The target is a TIR-like domain of the Thoeris protein ThsB from Pseudomonadota, part of a bacterial defense system against phages. Its site combines the edge of a β-strand with neighboring helices and loops, and the binder is an 85-residue miniprotein. Every structure and outcome here is computed, and none has been measured.

Target sequence: MAGTFAILIGQDTRSKHKYVRWEMEVAIEKKCRIIGINIDKSRCVVDATCPPIIRNIGAIFVPFSPKIVAYALENYKMQPNDDYHYKDEVYKRLGYT

Starting binder: NRLANIRFGLGDHAEASSMLLLLVAELAKRSRRKDEGTRNTYRSIVEAADRGIRRLDEAGDNSPTGRRSRRLFRRARDIAREQLA

Folding the sequences together gives this model.
């Protein structure tokens, strides 16, 4: 049964520590829902930091913010391809500018 | 079920411990009833916090940052356990 994998994405995540890379590989193999959390608070995927293996597989990318992460955990449905992010109206509804 | 089995990839321990604590506090504040998805999220926070503490212990990380990260992981775990009780 597929689950959810939520990962913190920072400067070193692309070339990162063996445990995190292996966890991403397992999550992809199990067809988990993938939520990428940008430590720099970017609302969208960041080419410079995002691990390539989670690109274009239907993951959503969100900022390092507990309200947005909780919203994604409750609402995001995994897609078959592309890179996703929430539109500005979601942020406004949750109290962000 | 997208909420059934949640796993947090930890990355940097200082950032991960802060995120887990902020997330668990936000979830607890929402006052949602304990549906299965919410309970699974709390269980996943407990599991992630335990992993973070174990990895710091295995690395022998007794730096100020490592000690703070353990404290935050423990606090996040305690809050999640209270919600599961």
């Amino acid at each position: 049964m597929a689950g959810t994998f939520a990962i913190l994405i920072g400067q070193d995540t692309r070339s990162k520590h063996k445990y995190v890379r292996w966890e991403m590989e397992v999550a992809i193999e199990k067809k988990c829902r993938i939520i990428g959390i940008n430590i720099d608070k970017s609302r969208c995927v960041v080419d410079a930091t995002c691990p390539p293996i989670i690109r274009n597989i239907g993951a959503i990318f969100v900022p390092f913010s507990p309200k947005i992460v909780a919203y994604a955990l409750e609402n995001y449905k995994m897609q078959p391809n592309d890179d996703y992010h929430y539109k500005d109206e979601v942020y406004k509804r949750l109290g962000y500018t | 079920n997208r909420l059934a089995n949640i796993r947090f990839g930890l990355g940097d321990h200082a950032e991960a411990s802060s995120m887990l604590l902020l997330l668990v506090a936000e979830l607890a504040k929402r006052s949602r009833r304990k549906d299965e998805g919410t309970r699974n999220t709390y269980r996943s926070i407990v599991e992630a916090a335990d992993r973070g503490i174990r990895r710091l212990d295995e690395a022998g990380d007794n730096s100020p940052t490592g000690r703070r990260s353990r404290r935050l992981f423990r606090r996040a775990r305690d809050i999640a356990r209270e919600q599961l009780a």

At the outset, the binder's strand pairs with target Thr4 and Ala6, while its first helix lies across the target's Phe64, Pro66, Val69 and Ala70. Each trial makes substitutions in the parent, the best design so far, and is compared with it. Substituted residues always belong to the binder.

What does Met19→Glu do in the first helix? It is predicted to weaken binding sharply, and the starting design remains the parent. Methionine rests against target Leu8, Phe64 and Val69, whereas the glutamate variant cannot be placed on the target with confidence. The likely cause is the cost of burying a charge among nonpolar side chains.

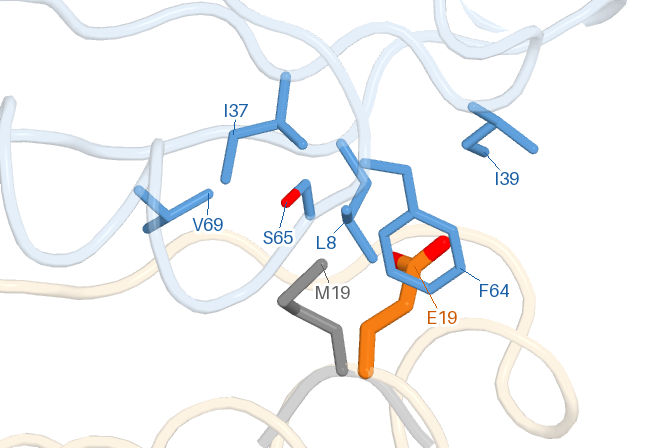
Met19→Glu laid onto the parent's pose near target Leu8, Phe64 and Val69, with the old side chain gray, the new one orange and target residues blue. Each close-up shows one of several predicted models, with close polar atoms joined by dashes; the text counts only contacts that most of the models share.

How does Ser18→Ala + Ser31→Thr + Thr65→Val fare? The combination is predicted to strengthen binding and becomes the parent. None of the old residues touches the target steadily. In the first helix, Ala18 now grazes target Phe64, while Thr31 and the third helix's Val65 stay clear. Binder Leu3 also gains contact with target Glu74. Alanine favors helices more than serine does, which may help, but no single substitution can be credited.

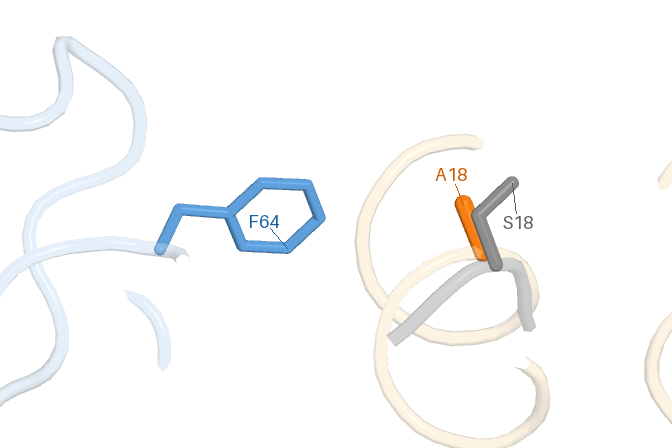
Ser18→Ala beside target Phe64.

What follows from Arg2→Lys + Gly9→Ala + Arg55→Lys? Predicted binding is much weaker, so the parent stays. In the opening loop, Lys2 loses arginine's links to target Thr4 and Arg33, and neighboring Leu3 lets go of target Leu73 and Glu74. In the second helix, Lys55 only brushes target Glu23, where arginine formed a salt bridge. Ala9 in the strand actually adds contacts with target Phe5, Ile7 and Leu8, which may not offset the losses elsewhere.

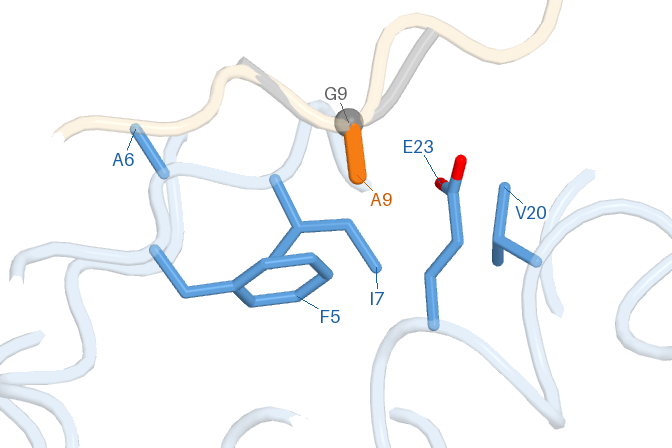
Gly9→Ala near target Phe5, Ala6 and Ile7.

What about Asn1→Ser + Arg2→Leu in the opening loop? This pair is predicted to strengthen binding and is carried forward. Ser1 gives up only a faint touch on target Met1. Leu2 keeps the backbone hydrogen bonds to target Thr4 and Arg33 and extends its packing from Arg33 to Asn75 and Lys77. Removing a positive charge beside Arg33 plausibly helps, although the substitutions are not tested separately.

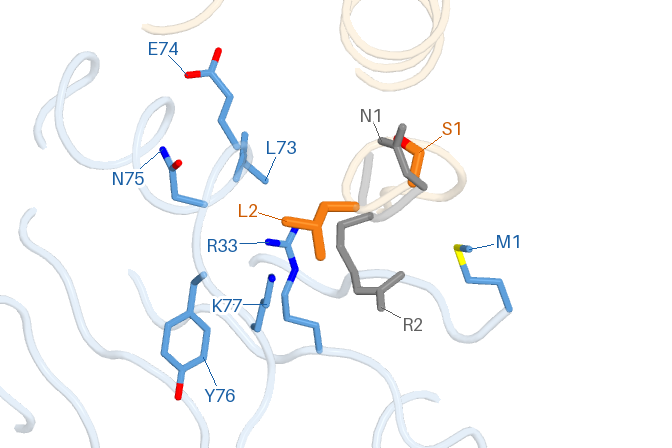
Arg2→Leu and Asn1→Ser near target Met1, Arg33, Asn75 and Lys77.

What is the effect of Arg7→Lys + Leu23→Val + Arg30→Ala? The model predicts far weaker binding, and the trio is dropped. In the parent, the strand's Arg7 forms a salt bridge with target Glu23. From the first helix, Leu23 covers target Val69 and Ala70, and Arg30 pairs with target Glu74. Shortening all three may remove too much support, but the variant has no reliable bound structure to show which loss matters.

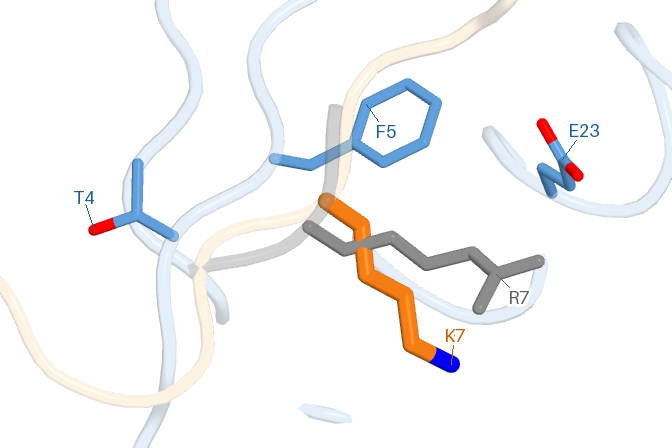
Arg7→Lys near target Thr4, Phe5 and Glu23.

How does Leu2→Tyr + Ile6→Leu compare? Predicted binding is about the same, and the parent is kept. Tyr2 still lies against target Arg33 and Lys77, and exchanges Asn75 for Met78. In the strand, Leu6 keeps target Leu73 and adds Thr4. Binder Gly9 gains a backbone bond to target Leu8, while binder Leu3 and Phe8 lose packing. The gains and losses seem to balance.

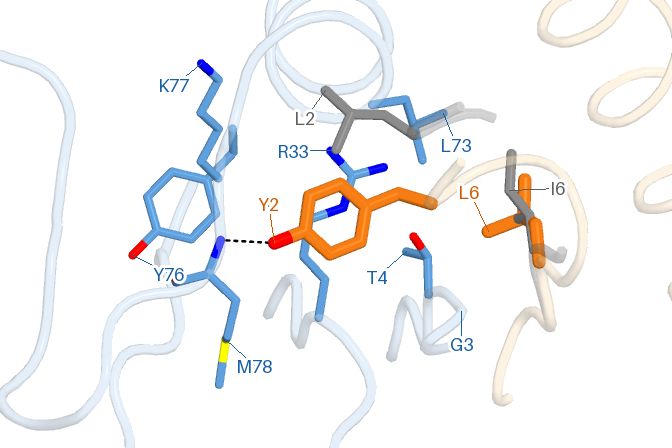
Leu2→Tyr and Ile6→Leu near target Thr4, Arg33, Leu73 and Met78.

What happens with Leu22→Tyr + Glu26→Ala in the first helix? Binding is predicted to weaken greatly, so neither is kept. Tyr22 adds target Phe64 to leucine's contact with Pro66. Ala26 retains Pro66 but no longer reaches target Lys67, and binder Leu23 comes away from target Ala70. The larger ring may unseat the helix, or the negative charge near Lys67 may be missed.

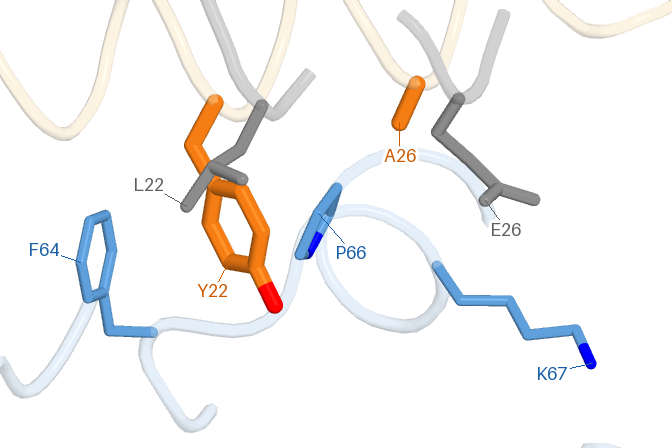
Leu22→Tyr and Glu26→Ala beside target Phe64, Pro66 and Lys67.

Where does Gly9→Asn + Arg30→Ile + Arg55→Lys lead? It leads to much weaker predicted binding, and the parent stands. Asn9 presses against target Ile7 and Val20 in place of glycine's backbone bond to Ala6. The salt bridges from Arg30 to target Glu74 and from Arg55 to target Glu23 both disappear. A side chain at position 9 may crowd the strand pairing, but both Gly9 substitutions come with Arg55→Lys, so the blame cannot be assigned.

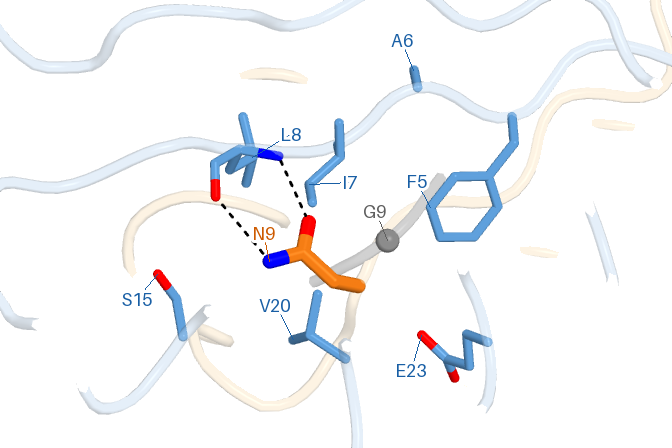
Gly9→Asn near target Ala6, Ile7 and Val20.

How does the model judge Ile6→Val + Ala18→Leu + Glu58→Gly? It predicts a large loss of binding strength, and the set is discarded. Val6 keeps target Leu73 and adds Thr4, and Leu18 sits more fully on target Phe64, although binder Phe8 loses target Leu73. These contacts hardly explain the result. Position 58 has no steady contact either way, but a flexible glycine could destabilize the second helix.

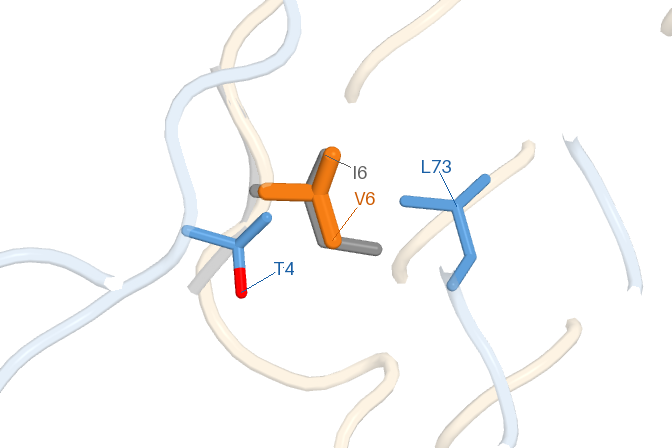
Ile6→Val beside target Thr4 and Leu73.

What does Ala14→Pro do at the start of the first helix? Alone, it is predicted to strengthen binding, giving a new parent. Neither residue contacts the target steadily, yet the binder shifts. Its Gly9 gains a backbone bond to target Leu8, Leu10 settles against that same residue, and His13 hydrogen bonds to target Asp12. Leu2 loses target Thr4 and Lys77, and Ile6 loses target Leu73. Proline suits a helix's first turn and probably steadies the preceding loop.

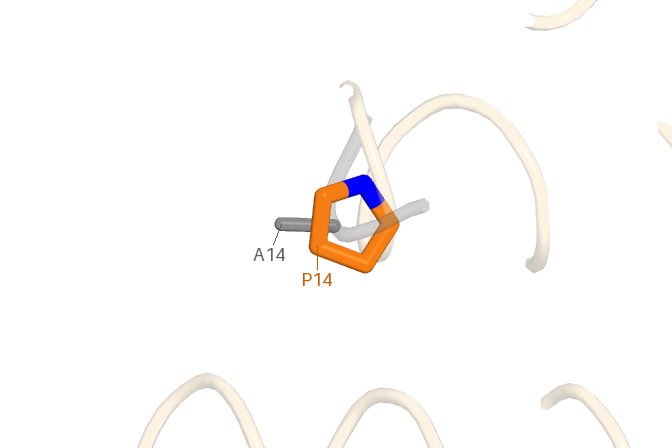
Ala14→Pro, with no target residue close enough to be drawn.

What comes of Leu2→Asn + His13→Lys + Val24→Ser? Predicted binding falls steeply, leaving the parent in place. Asn2 loses leucine's hold on target Arg33, Glu74 and Asn75. Lys13 only skims target Asp12, whereas histidine bonds to it and leans on target Ile39. In the first helix, Ser24 loses a light touch on target Leu73. Making these positions more polar appears to loosen both ends of the interface.

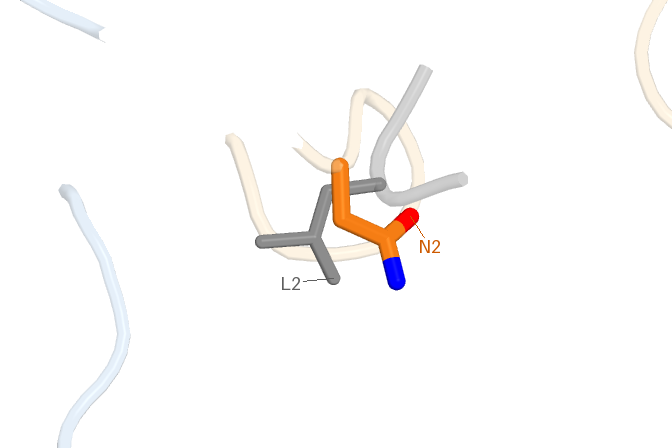
Leu2→Asn, with the old binder laid onto the new pose and no target residue close enough to be drawn.

How does Ala4→Lys + Arg7→Gln + Leu27→Phe turn out? It is predicted to weaken binding and is set aside. In the opening loop, Lys4 loses alanine's slight contact with target Gly3 and Thr4. Gln7 preserves the backbone pairing, and Phe27 in the first helix adds target Glu74 to Ala70. Binder His13, however, loses its bond to target Asp12, suggesting a disturbance beyond the substituted positions.

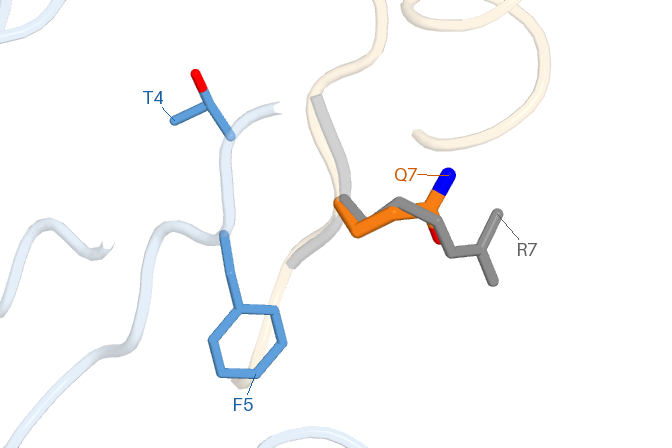
Arg7→Gln beside target Thr4 and Phe5.

What is the result of Ile6→Met + Met19→Ile + Arg55→Glu? Predicted binding is essentially unchanged, and the parent is retained. Met6 reaches target Leu73 as well as Thr4, and Ile19 keeps target Phe64, consistent with a nonpolar preference there. Position 55 has no steady contact in this parent, which may be why a charge reversal is tolerated. Binder Arg7 regains its salt bridge to target Glu23 without any net benefit.

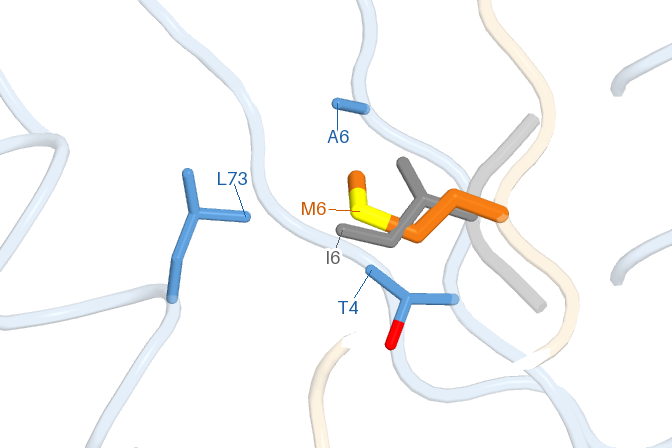
Ile6→Met near target Thr4, Ala6 and Leu73.

What about Leu10→Glu + Leu27→Phe? Binding is predicted to weaken markedly, and both are dropped. Phe27 keeps target Ala70, but Glu10, in the loop after the strand, leaves target Leu8 and hovers near Tyr19, Val20 and Glu23. The bonds from binder Gly9 to target Leu8 and from binder His13 to target Asp12 also go. Replacing a nonpolar anchor with a charge probably dislodges this loop.

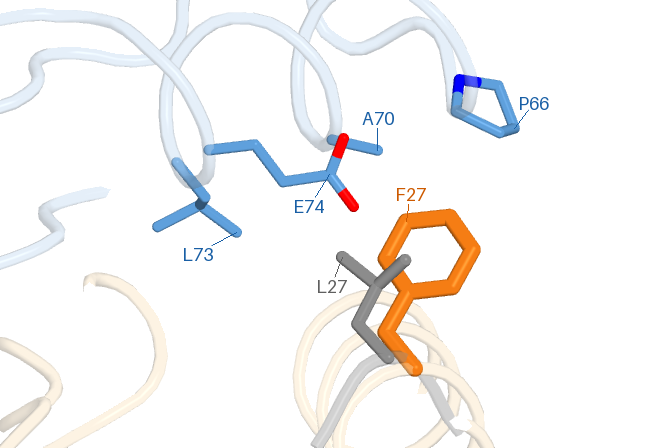
Leu27→Phe near target Pro66, Ala70, Leu73 and Glu74.

How does the first helix respond to Leu20→Ala + Leu27→Ile? The prediction is far weaker binding, so the parent stays. Leu20 lies on target Leu8 and Ile37, whereas alanine scarcely reaches Leu8. The binder shifts, taking position 27 from target Ala70 to Pro66 and Val69, and Leu2 from target Arg33 and Asn75 to Ala70 and Leu73. The lost bulk at position 20 may let the helix slide.

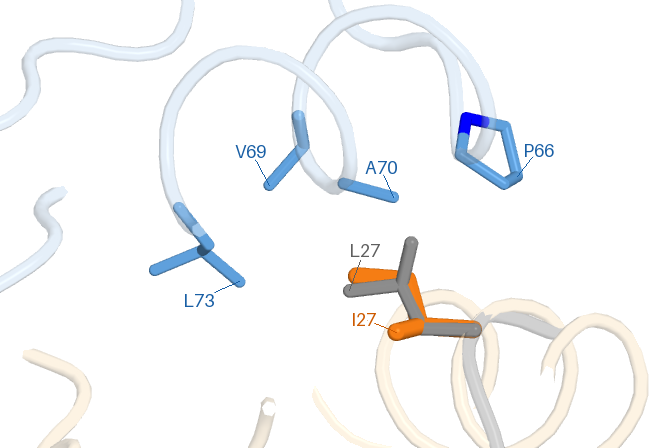
Leu27→Ile near target Pro66, Val69 and Ala70, with the old binder laid onto the new pose.

What does Leu2→Met do by itself? It leaves predicted binding about level and is not adopted. Methionine keeps the backbone bond to target Arg33 and the packing on Glu74 and Asn75, while trading side-chain contact with Arg33 for target Met1. A similarly sized nonpolar residue seems to serve equally well.

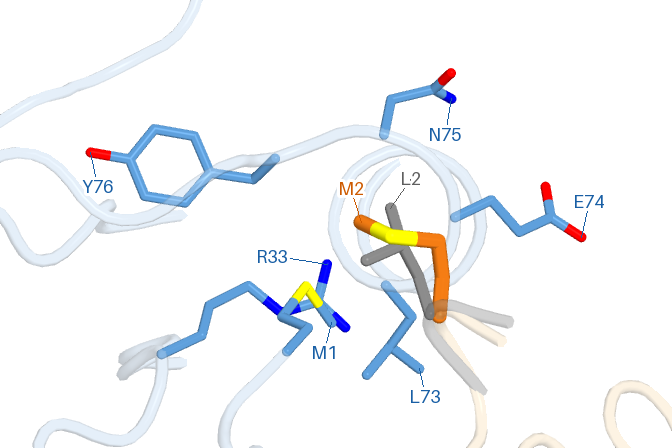
Leu2→Met near target Met1, Arg33, Glu74 and Asn75.

How does Leu2→Thr + Arg7→Ala + Leu20→Ile perform? Weaker binding is predicted, and the parent holds. Thr2 keeps the backbone bond to target Arg33 but packs only against Glu74. Ala7 preserves the strand pairing. Ile20 adds target Phe64 and Val69 to Leu8 and Ile37, while binder Leu10 loses target Leu8. The smaller residue at position 2 may contribute, though no substitution is isolated.

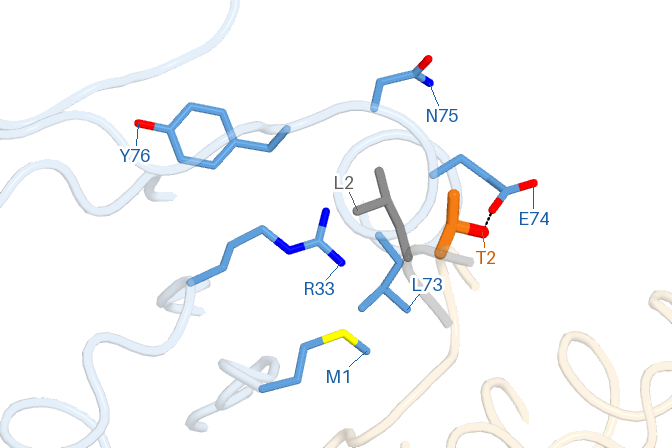
Leu2→Thr near target Arg33, Glu74 and Asn75.

What follows from Arg7→Ile + Leu27→Phe? The pair is predicted to weaken binding and is not kept. Ile7 retains the backbone bonds and adds target Phe5, while Phe27 adds target Glu74 to Ala70, so the contacts do not explain the decline. Arginine's charge may be useful near target Glu23 even without a steady salt bridge, or phenylalanine may be too bulky.

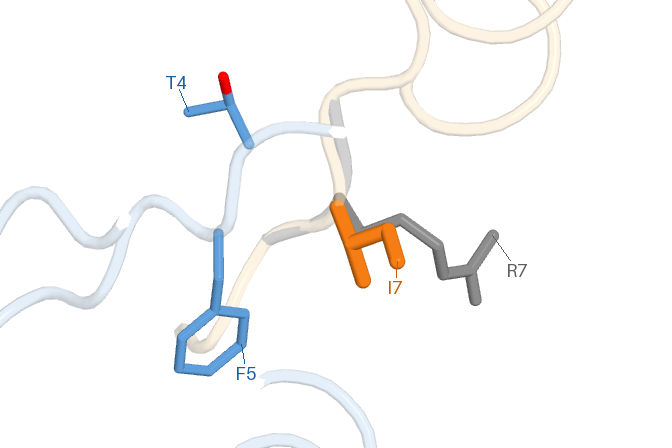
Arg7→Ile beside target Thr4 and Phe5.

The best design overall carries Asn1→Ser + Arg2→Leu + Ala14→Pro + Ser18→Ala + Ser31→Thr + Thr65→Val. It is predicted to bind far more strongly than the starting design, with a confidently modelled interface.

Final binder: SLLANIRFGLGDHPEASAMLLLLVAELAKRTRRKDEGTRNTYRSIVEAADRGIRRLDEAGDNSPVGRRSRRLFRRARDIAREQLA

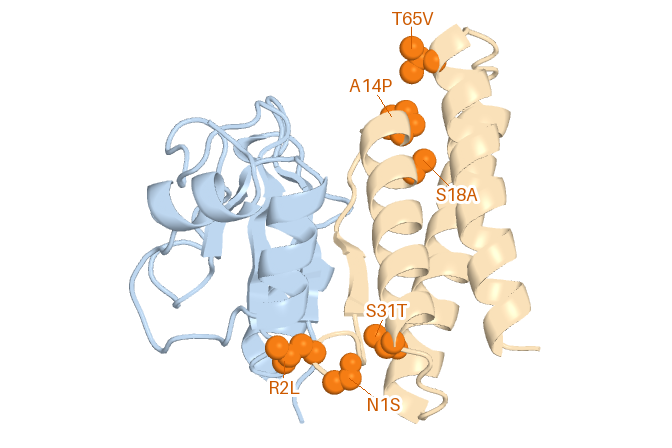
The whole final complex, with the target pale blue, the binder pale orange and side chains that differ from the start shown as orange spheres.

The predictions favor a binder that pairs its backbone, through Asn5, Arg7 and Gly9, with target Thr4, Ala6 and Leu8, and covers the adjoining surface with nonpolar side chains. Binder Leu10 and Leu20 meet target Leu8, with Leu20 also reaching Ile37. Ala16 and Met19 meet target Phe64, Leu23 meets Pro66 and Val69, and Leu27 meets Ala70. At one end, binder position 2 suits a large uncharged residue such as leucine or methionine near target Arg33, Glu74 and Asn75. At the other, Pro14 appears to position the loop that brings His13 to target Asp12 and Ile39. Binder position 6 accepts isoleucine, leucine or methionine.

The clearest thing to avoid is a negative charge at binder position 19. With less certainty, since these substitutions come in combinations, the predictions also disfavor a charge at 10, small or charged residues at 2, a small residue at 20, and replacing Arg7, Gly9, His13 or Leu27. Additional contacts alone are no guarantee of stronger predicted binding.